# Minibinder designs against a HEPN AbiU2-like protein

The target was a HEPN AbiU2-like domain-containing protein from Gammaproteobacteria.

Target sequence: MSAKWVEIEQILTDLLGDLTMAVTVLKDYESKPFMKESQNLAKRQCIWRLCTFSLVINCCKYVELNTKYGNEFNKLIPEHNKVRGQFNESVKKNKAINKLRNHCVAHVSDKSVHLSPIEVQKEIIEMFGGQHADDFLNWVCPDNLESTNKTESLVGVIWLLRDAVSSKL

Starting binder: QTDEELLKELQEKAEEMLENSDKKSKKDLKEEAFDIFEYYVERVSKENHKIVEEMVAELLFELFF

Structure prediction before any mutation:
Amino acid sequence: MSAKWVEIEQILTDLLGDLTMAVTVLKDYESKPFMKESQNLAKRQCIWRLCTFSLVINCCKYVELNTKYGNEFNKLIPEHNKVRGQFNESVKKNKAINKLRNHCVAHVSDKSVHLSPIEVQKEIIEMFGGQHADDFLNWVCPDNLESTNKTESLVGVIWLLRDAVSSKL
Amino acid sequence: QTDEELLKELQEKAEEMLENSDKKSKKDLKEEAFDIFEYYVERVSKENHKIVEEMVAELLFELFF
């Protein structure tokens, strides 16, 4: 097994952890009634911004991984090619993800890529599919990941890919 | 109509939207929030455009997050 496959396995492991944690933190904080009190609004907004931008960056890394190593995945673990590609296309179709990534990583002085507060909210709502955040969060990582069909969530698919790669190392 | 009166109106409209949000589709809520933004940003003085932006961004946060 080449050093390339050790690298791919590590990237999948990091994506699995980072995407899971971002969703788990949001769900945990949103389950607490005190976080919805008005004195906590600023804190709640900060937590959402931090976790949402982590989700954006890591979704982009999933697409980059598939762009760079798609042929290797097709050869080593062809049994997952369909579901891997379906989720890759779902992220790519979500144009708001790329806009938000550019906003997150732009230099402070680069006005051409910065979004105003209302533009940021618009793009996050677009990322959610114009719906409440819960649907998007569950598409990334459902509450009961171990007992659910892993082909139905982004984190589930990444888990399948990581396990398949690991079994061949 | 003064900026203070306009911002008070905006806050009252935002609170009404939040109170009645379960009675409207997400599409309608999004359209109404941006209609509110456009109405008030055009009518308040330039120094208060950022306040209008922030108030509507907070409204959208409460509606969709």

All structures and binding outcomes here came from prediction, and none was measured.

## Design 1

The binder received arginine in place of Glu62, which had formed a salt bridge with target Arg44, and isoleucine in place of Phe64, which had rested against target Ile125 and shared a backbone hydrogen bond with Ala133. The design ranked far worse than the starting sequence, with no reliable placement on the target. Charge repulsion from Arg44 or the missing ring could have been responsible.

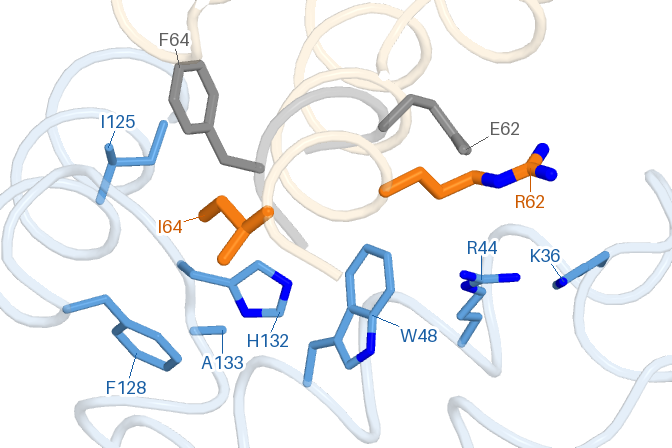
Binder Glu62 to arginine and Phe64 to isoleucine near target Arg44 and Ile125, with old side chains gray, new ones orange and target residues blue. The close-ups each come from a single predicted structure, whose polar contacts are dashed; only those that persist from model to model count as bonds in the text.

## Design 2

The binder took methionine in place of Gln1, serine in place of Ile36, aspartate in place of Glu62 and phenylalanine in place of Leu63. The first two had lacked steady target contacts, Glu62 had paired with target Arg44, and Leu63 had grazed His132. Computed binding went down sharply, leaving the docking uncertain. Aspartate may have been too short for the salt bridge, or serine may have destabilized the second helix.

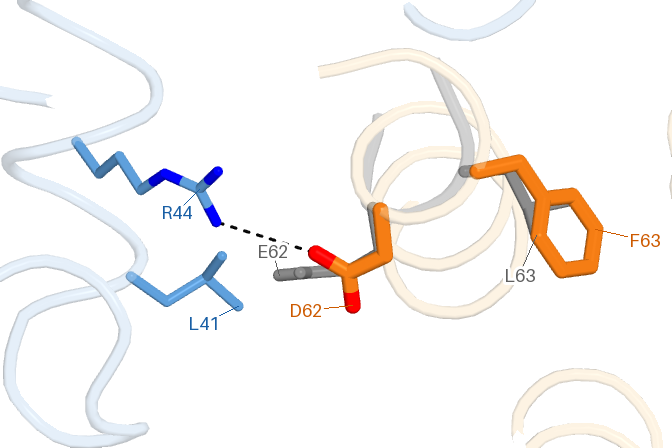
Binder Glu62 to aspartate and Leu63 to phenylalanine, with target Leu41 and Arg44.

## Design 3

The binder's third helix had glycine in place of Glu53, which had touched target Ile118, and methionine in place of Leu60, which had lain against Gln121 and Ile125. It scored far below the parent sequence, and no dependable complex emerged. Glycine removes a side chain and loosens helices, though the more flexible methionine may also have contributed.

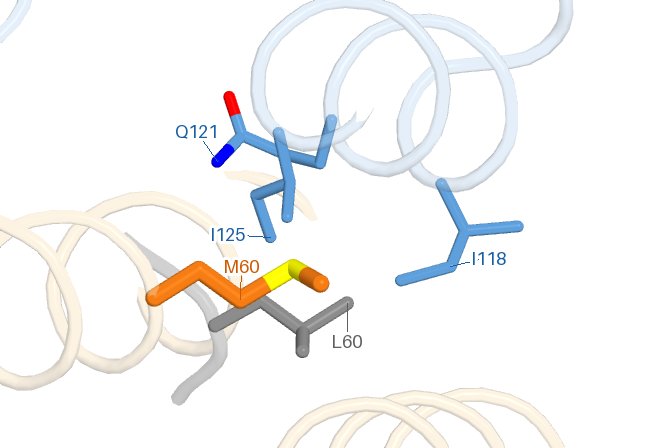
Binder Leu60 to methionine, with target Gln121 and Ile125.

## Design 4

The substitutions were tyrosine in place of Phe37, methionine in place of Val56, isoleucine in place of Leu60 and proline in place of Phe64. The first two had covered target Ile118, and the others had met Ile125. The design was predicted to bind much worse and could not be placed with confidence. Proline, which disrupts helices, was one plausible cause.

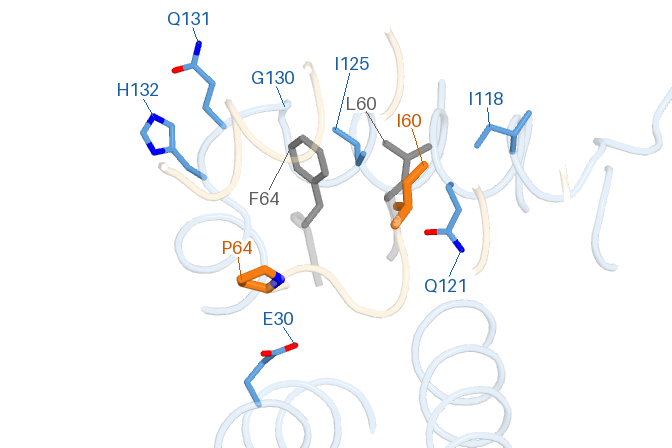
Binder Leu60 to isoleucine and Phe64 to proline, with target Gln121 and Ile125.

## Design 5

The binder carried arginine in place of Glu58, a neighbor of target Leu41, and asparagine in place of Phe64, which had contacted target Ile125 and Ala133. It was far inferior by the score, with no trustworthy binding mode. Small, polar asparagine was probably a poor partner for Ile125, although neither substitution was tested alone.

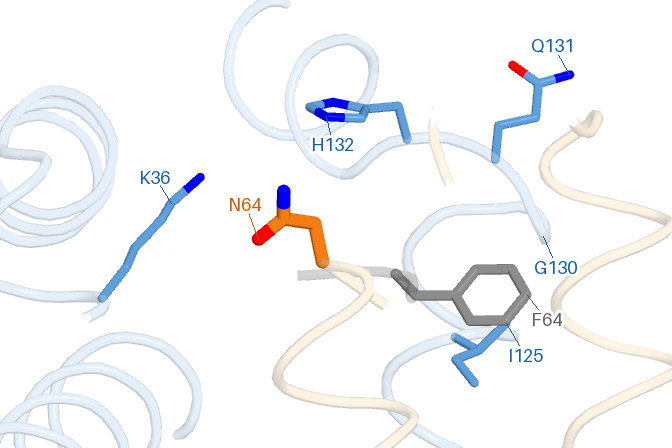
Binder Phe64 to asparagine, with target Ile125 and His132.

## Design 6

This design put arginine in place of Lys26, in the second helix, and methionine in place of the terminal Phe65. Lys26 had only brushed target Gly130, Gln131 and His132, while Phe65 had nestled against Trp48, Gln121, Ile124 and Phe128. Computed binding went up, and this became the parent sequence.

Arg26 now lay against target His132. Met65 kept the hydrophobic partners but left Gln121, which also lost its hydrogen bond to the backbone of binder Ala57. Arginine's flat end may have suited the histidine ring, or flexible methionine its pocket; their effects were not separated.

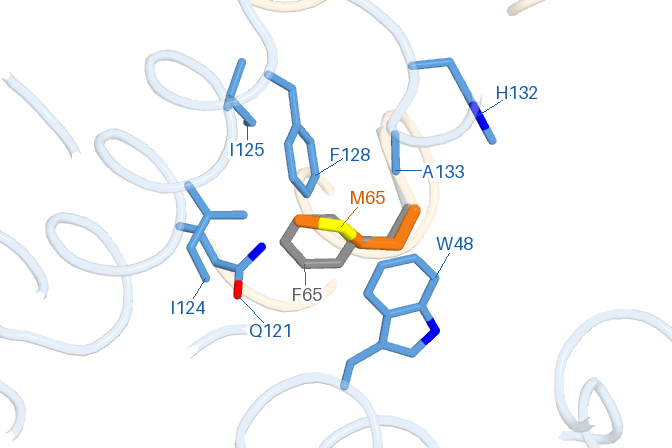
Binder Phe65 to methionine, with target Trp48, Ile124 and Phe128.

## Design 7

The binder had arginine in place of Phe37, leucine in place of Ala57, proline in place of Glu62 and tyrosine in place of Phe64. The old residues had met target Ile118, Pro117, Arg44 and Ile125, respectively, with Phe64 now also reaching Gln131. The design ranked far worse and gave no credible complex. A proline within the helix or a charge beside Ile118 could explain this.

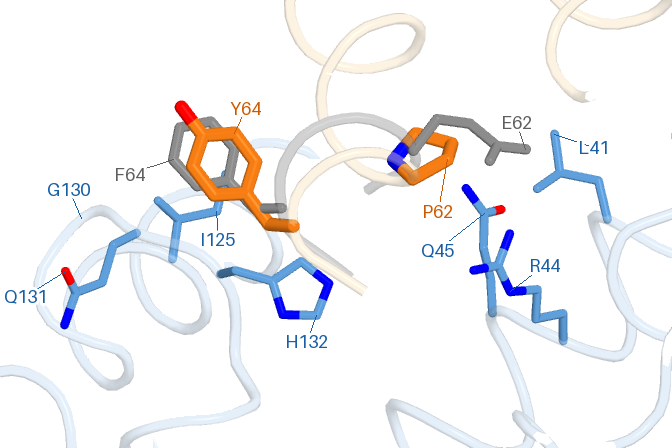
Binder Phe64 to tyrosine and Glu62 to proline, with target Arg44 and Ile125.

## Design 8

The binder's tail took tyrosine in place of both Phe61 and Phe64, glutamine in place of Glu62, and leucine in place of Met65. Phe61 had sat among target Leu41, Arg44, Gln45 and Trp48, while Glu62, Phe64 and Met65 had partners including Arg44, Ile125 and Trp48, respectively. The score fell far below the parent's, and the placement was unreliable. Added hydroxyls may have fitted poorly, and glutamine could not form the salt bridge.

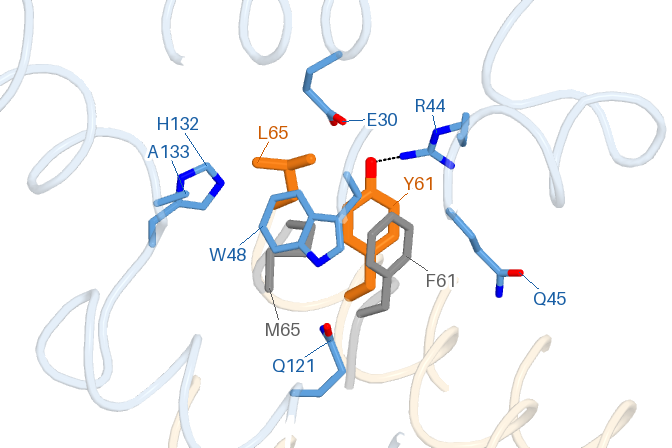
Binder Met65 to leucine and Phe61 to tyrosine, with target Arg44, Gln45 and Trp48.

## Design 9

The only substitution was leucine in place of Phe64, which had touched target Ile125 and Gln131 and hydrogen-bonded to the Ala133 backbone. The design was predicted to bind worse.

Of these contacts, Leu64 kept only Ile125. Binder Glu62 also lost its salt bridge, and Met65 parted from target Phe128. The phenyl ring probably helped seat the whole end of the helix, something a smaller hydrophobic group did less well.

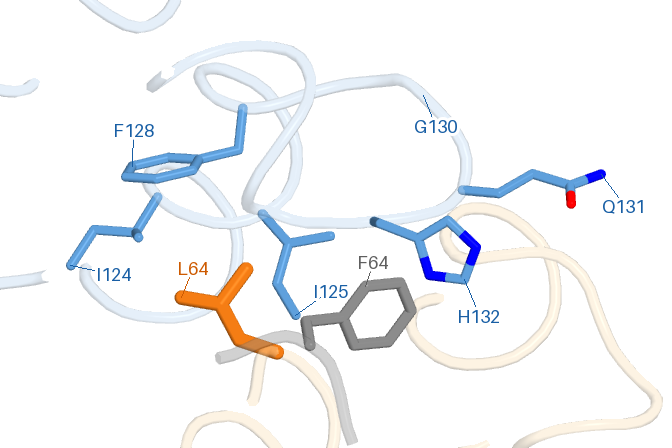
Binder Phe64 to leucine, with target Ile125, Phe128 and Gln131.

## Design 10

The binder received tryptophan in place of Arg26, which had leaned on target His132. The design ranked better and became the parent sequence.

Trp26 retained His132 and added target Gln131. Its broad ring likely covered more of this loop, suggesting that surface area mattered more here than positive charge.

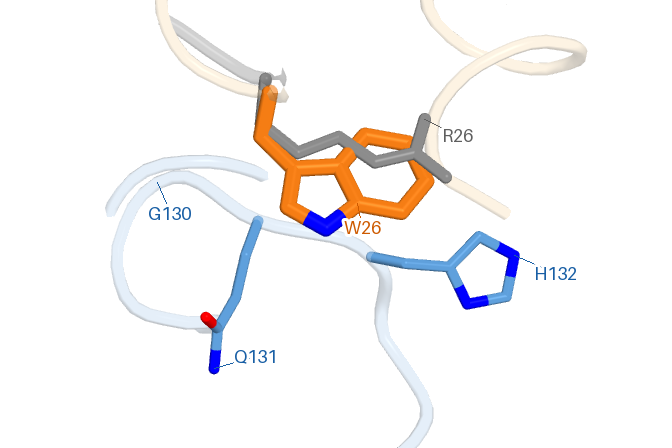
Binder Arg26 to tryptophan, with target Gln131 and His132.

## Design 11

The substitutions were glycine in place of Ala57, which had touched target Pro117, and arginine in place of Phe61, which had spanned target Leu41, Arg44, Gln45 and Trp48. Computed binding dropped steeply.

Gly57 merely skimmed target Gln121, Arg61 kept only Trp48, and binder Met65 lost Ile124. The thinner hydrophobic contact, perhaps with repulsion from Arg44, probably accounted for the drop.

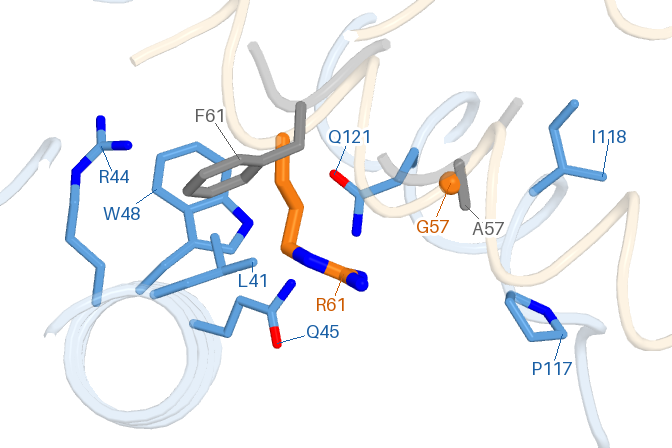
Binder Phe61 to arginine and Ala57 to glycine, with target Arg44, Trp48 and Pro117.

## Design 12

Leucine in place of Phe64 was tried again, now in the binder carrying Trp26. The phenylalanine had still contacted target Ile125, Gln131 and Ala133. This design scored far below its parent, with no convincing docked structure. The result again pointed to a need for the ring, but the contacts did not explain the larger penalty.

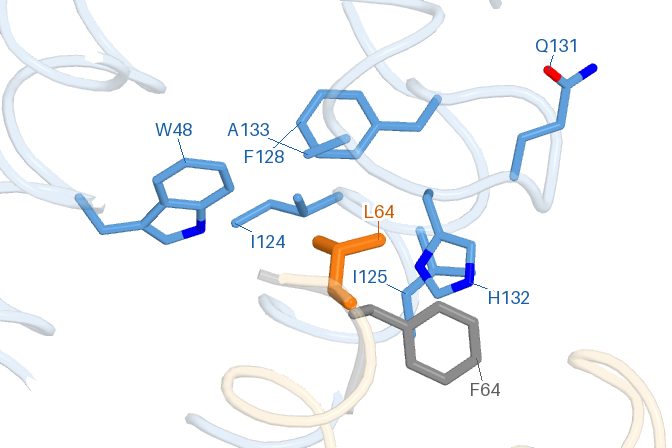
Binder Phe64 to leucine, with target Ile125, Gln131 and Ala133.

## Design 13

The binder had aspartate in place of Glu58, beside target Leu41, and glutamine in place of Phe61, whose ring had reached Leu41, Arg44, Gln45 and Trp48. The design was inferior by the score.

Asp58 still met target Leu41, but Gln61 held only Trp48, and binder Met65 traded target Ile124 for Leu26. As in design 11, a polar side chain at position 61 appeared to fill the site poorly, though another substitution accompanied it both times.

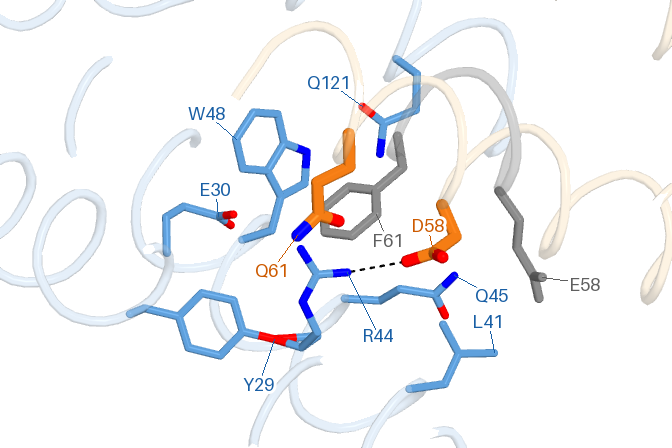
Binder Phe61 to glutamine and Glu58 to aspartate, with target Leu41, Arg44 and Trp48.

## Design 14

This design used histidine in place of Phe37, leucine in place of Ala57, methionine in place of Glu58 and glutamine in place of Glu62. The first three had contacted target Ile118, Pro117 and Leu41, respectively; in this parent, Glu62 had only glanced off Leu41. Predicted binding was much weaker, and the binder's position was unresolved. Histidine may have covered Ile118 poorly, or leucine crowded Pro117.

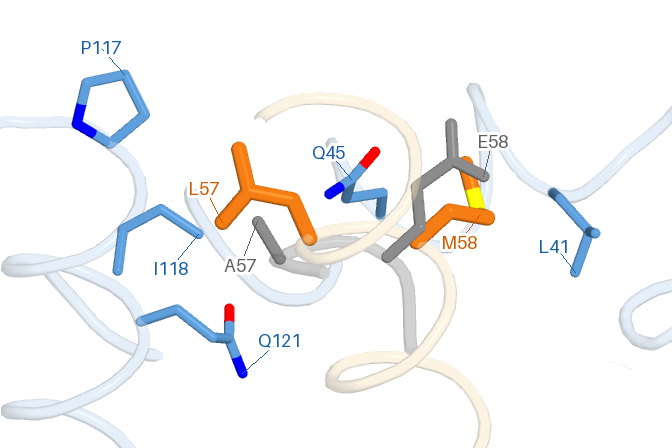
Binder Ala57 to leucine and Glu58 to methionine, with target Leu41 and Pro117.

## Design 15

The binder combined aspartate in place of Glu58, next to target Leu41, with leucine in place of Phe64, next to target Ile125 and Gln131. It ranked far worse, without a dependable placement. Leucine alone had done likewise in design 12, so aspartate's effect remained unclear.

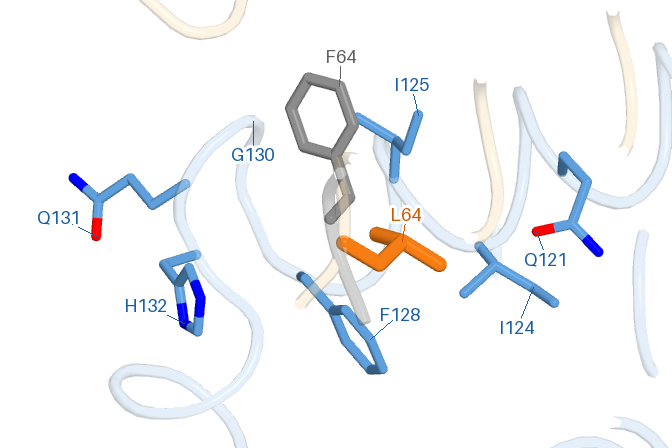
Binder Phe64 to leucine, with target Ile125 and Gln131.

## Design 16

The substitutions were glutamate in place of both Lys30 and Ala57, and tyrosine in place of both Leu60 and Phe64. Lys30 had formed a salt bridge with target Glu126, Ala57 had touched Pro117, and the other two had flanked Ile125. Computed binding went far down, and the modelled complex was doubtful. The new acid at position 30 may have repelled Glu126, and the tyrosines may have crowded Ile125.

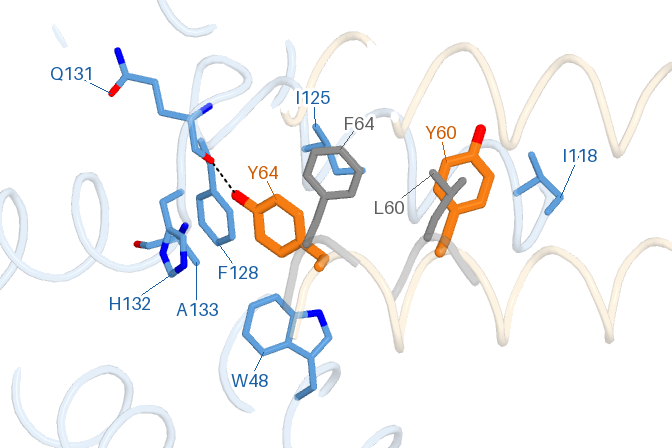
Binder Phe64 and Leu60 to tyrosine, with target Ile118 and Ile125.

## Design 17

The binder took arginine in place of Lys30, asparagine in place of Glu54, isoleucine in place of Ala57 and lysine in place of Glu58. Lys30 had paired with target Glu126, Glu54 had lacked a steady partner, and Ala57 and Glu58 had met Pro117 and Leu41, respectively. The design was far superior by the score and became the parent sequence.

Arg30 kept the salt bridge, lay against target Ile125 and Gly130, and hydrogen-bonded to the Gly130 backbone. Ile57 reached both target Pro117 and Ile118, and binder Glu53 gained Pro117. Lys58 stayed on target Leu41, while Asn54 remained unengaged. Arginine's extra hydrogen-bond donors and isoleucine's hydrophobic bulk were plausible contributors, but neither was isolated.

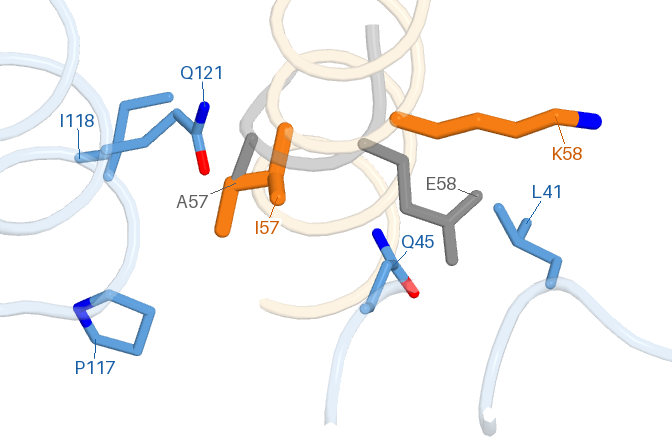
Binder Ala57 to isoleucine and Glu58 to lysine, with target Leu41, Pro117 and Ile118.

## Design 18

The binder carried valine in place of Phe34, aspartate in place of Leu60, and tyrosine in place of both Phe61 and Glu62. Phe34 had covered target Ile118 and Lys122, Leu60 had met Gln121 and Ile125, Phe61 had occupied the Trp48 site, and Glu62 had paired with Arg44. It scored far below the parent and found no reliable position. Burying an acid against Ile125 was one likely cost.

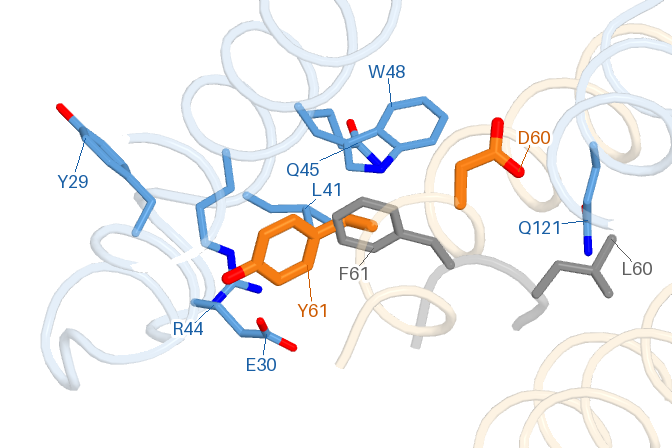
Binder Phe61 to tyrosine and Leu60 to aspartate, with target Arg44, Trp48 and Gln121.

## What the predictions favored

Design 17 was the best overall, with a confidently modelled interface and far better predicted binding than the start. It carried Trp26, Arg30, Asn54, Ile57, Lys58 and Met65.

Final binder: QTDEELLKELQEKAEEMLENSDKKSWKDLREEAFDIFEYYVERVSKENHKIVENMVIKLLFELFM

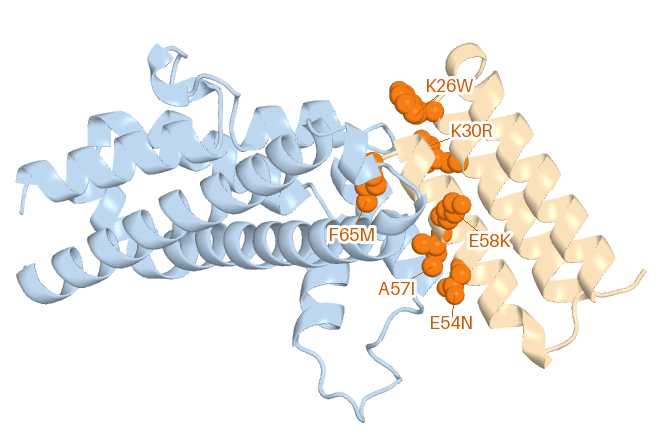
The final complex, with the target pale blue, the binder pale orange and side chains differing from the start as orange spheres.

The predictions favored hydrophobic cover along the target helix bearing Ile118 and Ile125, supplied by binder Phe34, Phe37, Val56, Ile57, Leu60 and Phe64. Binder Phe61 and Met65 extended that cover around target Trp48. Single substitutions gave the clearest preferences: phenylalanine over leucine at position 64, and tryptophan over arginine at position 26, against the target's Gln131–His132 loop.

At the edges, the best model paired binder Arg30 with target Glu126 and binder Glu62 with target Arg44, while binder Glu53 hydrogen-bonded to the target's Ile118 backbone. Position 58 accepted either charge. On the weaker evidence of combined substitutions, the predictions argued against polar side chains at binder positions 37, 60, 61 and 64, charge reversals at 30 and 62, and glycine or proline in the third helix.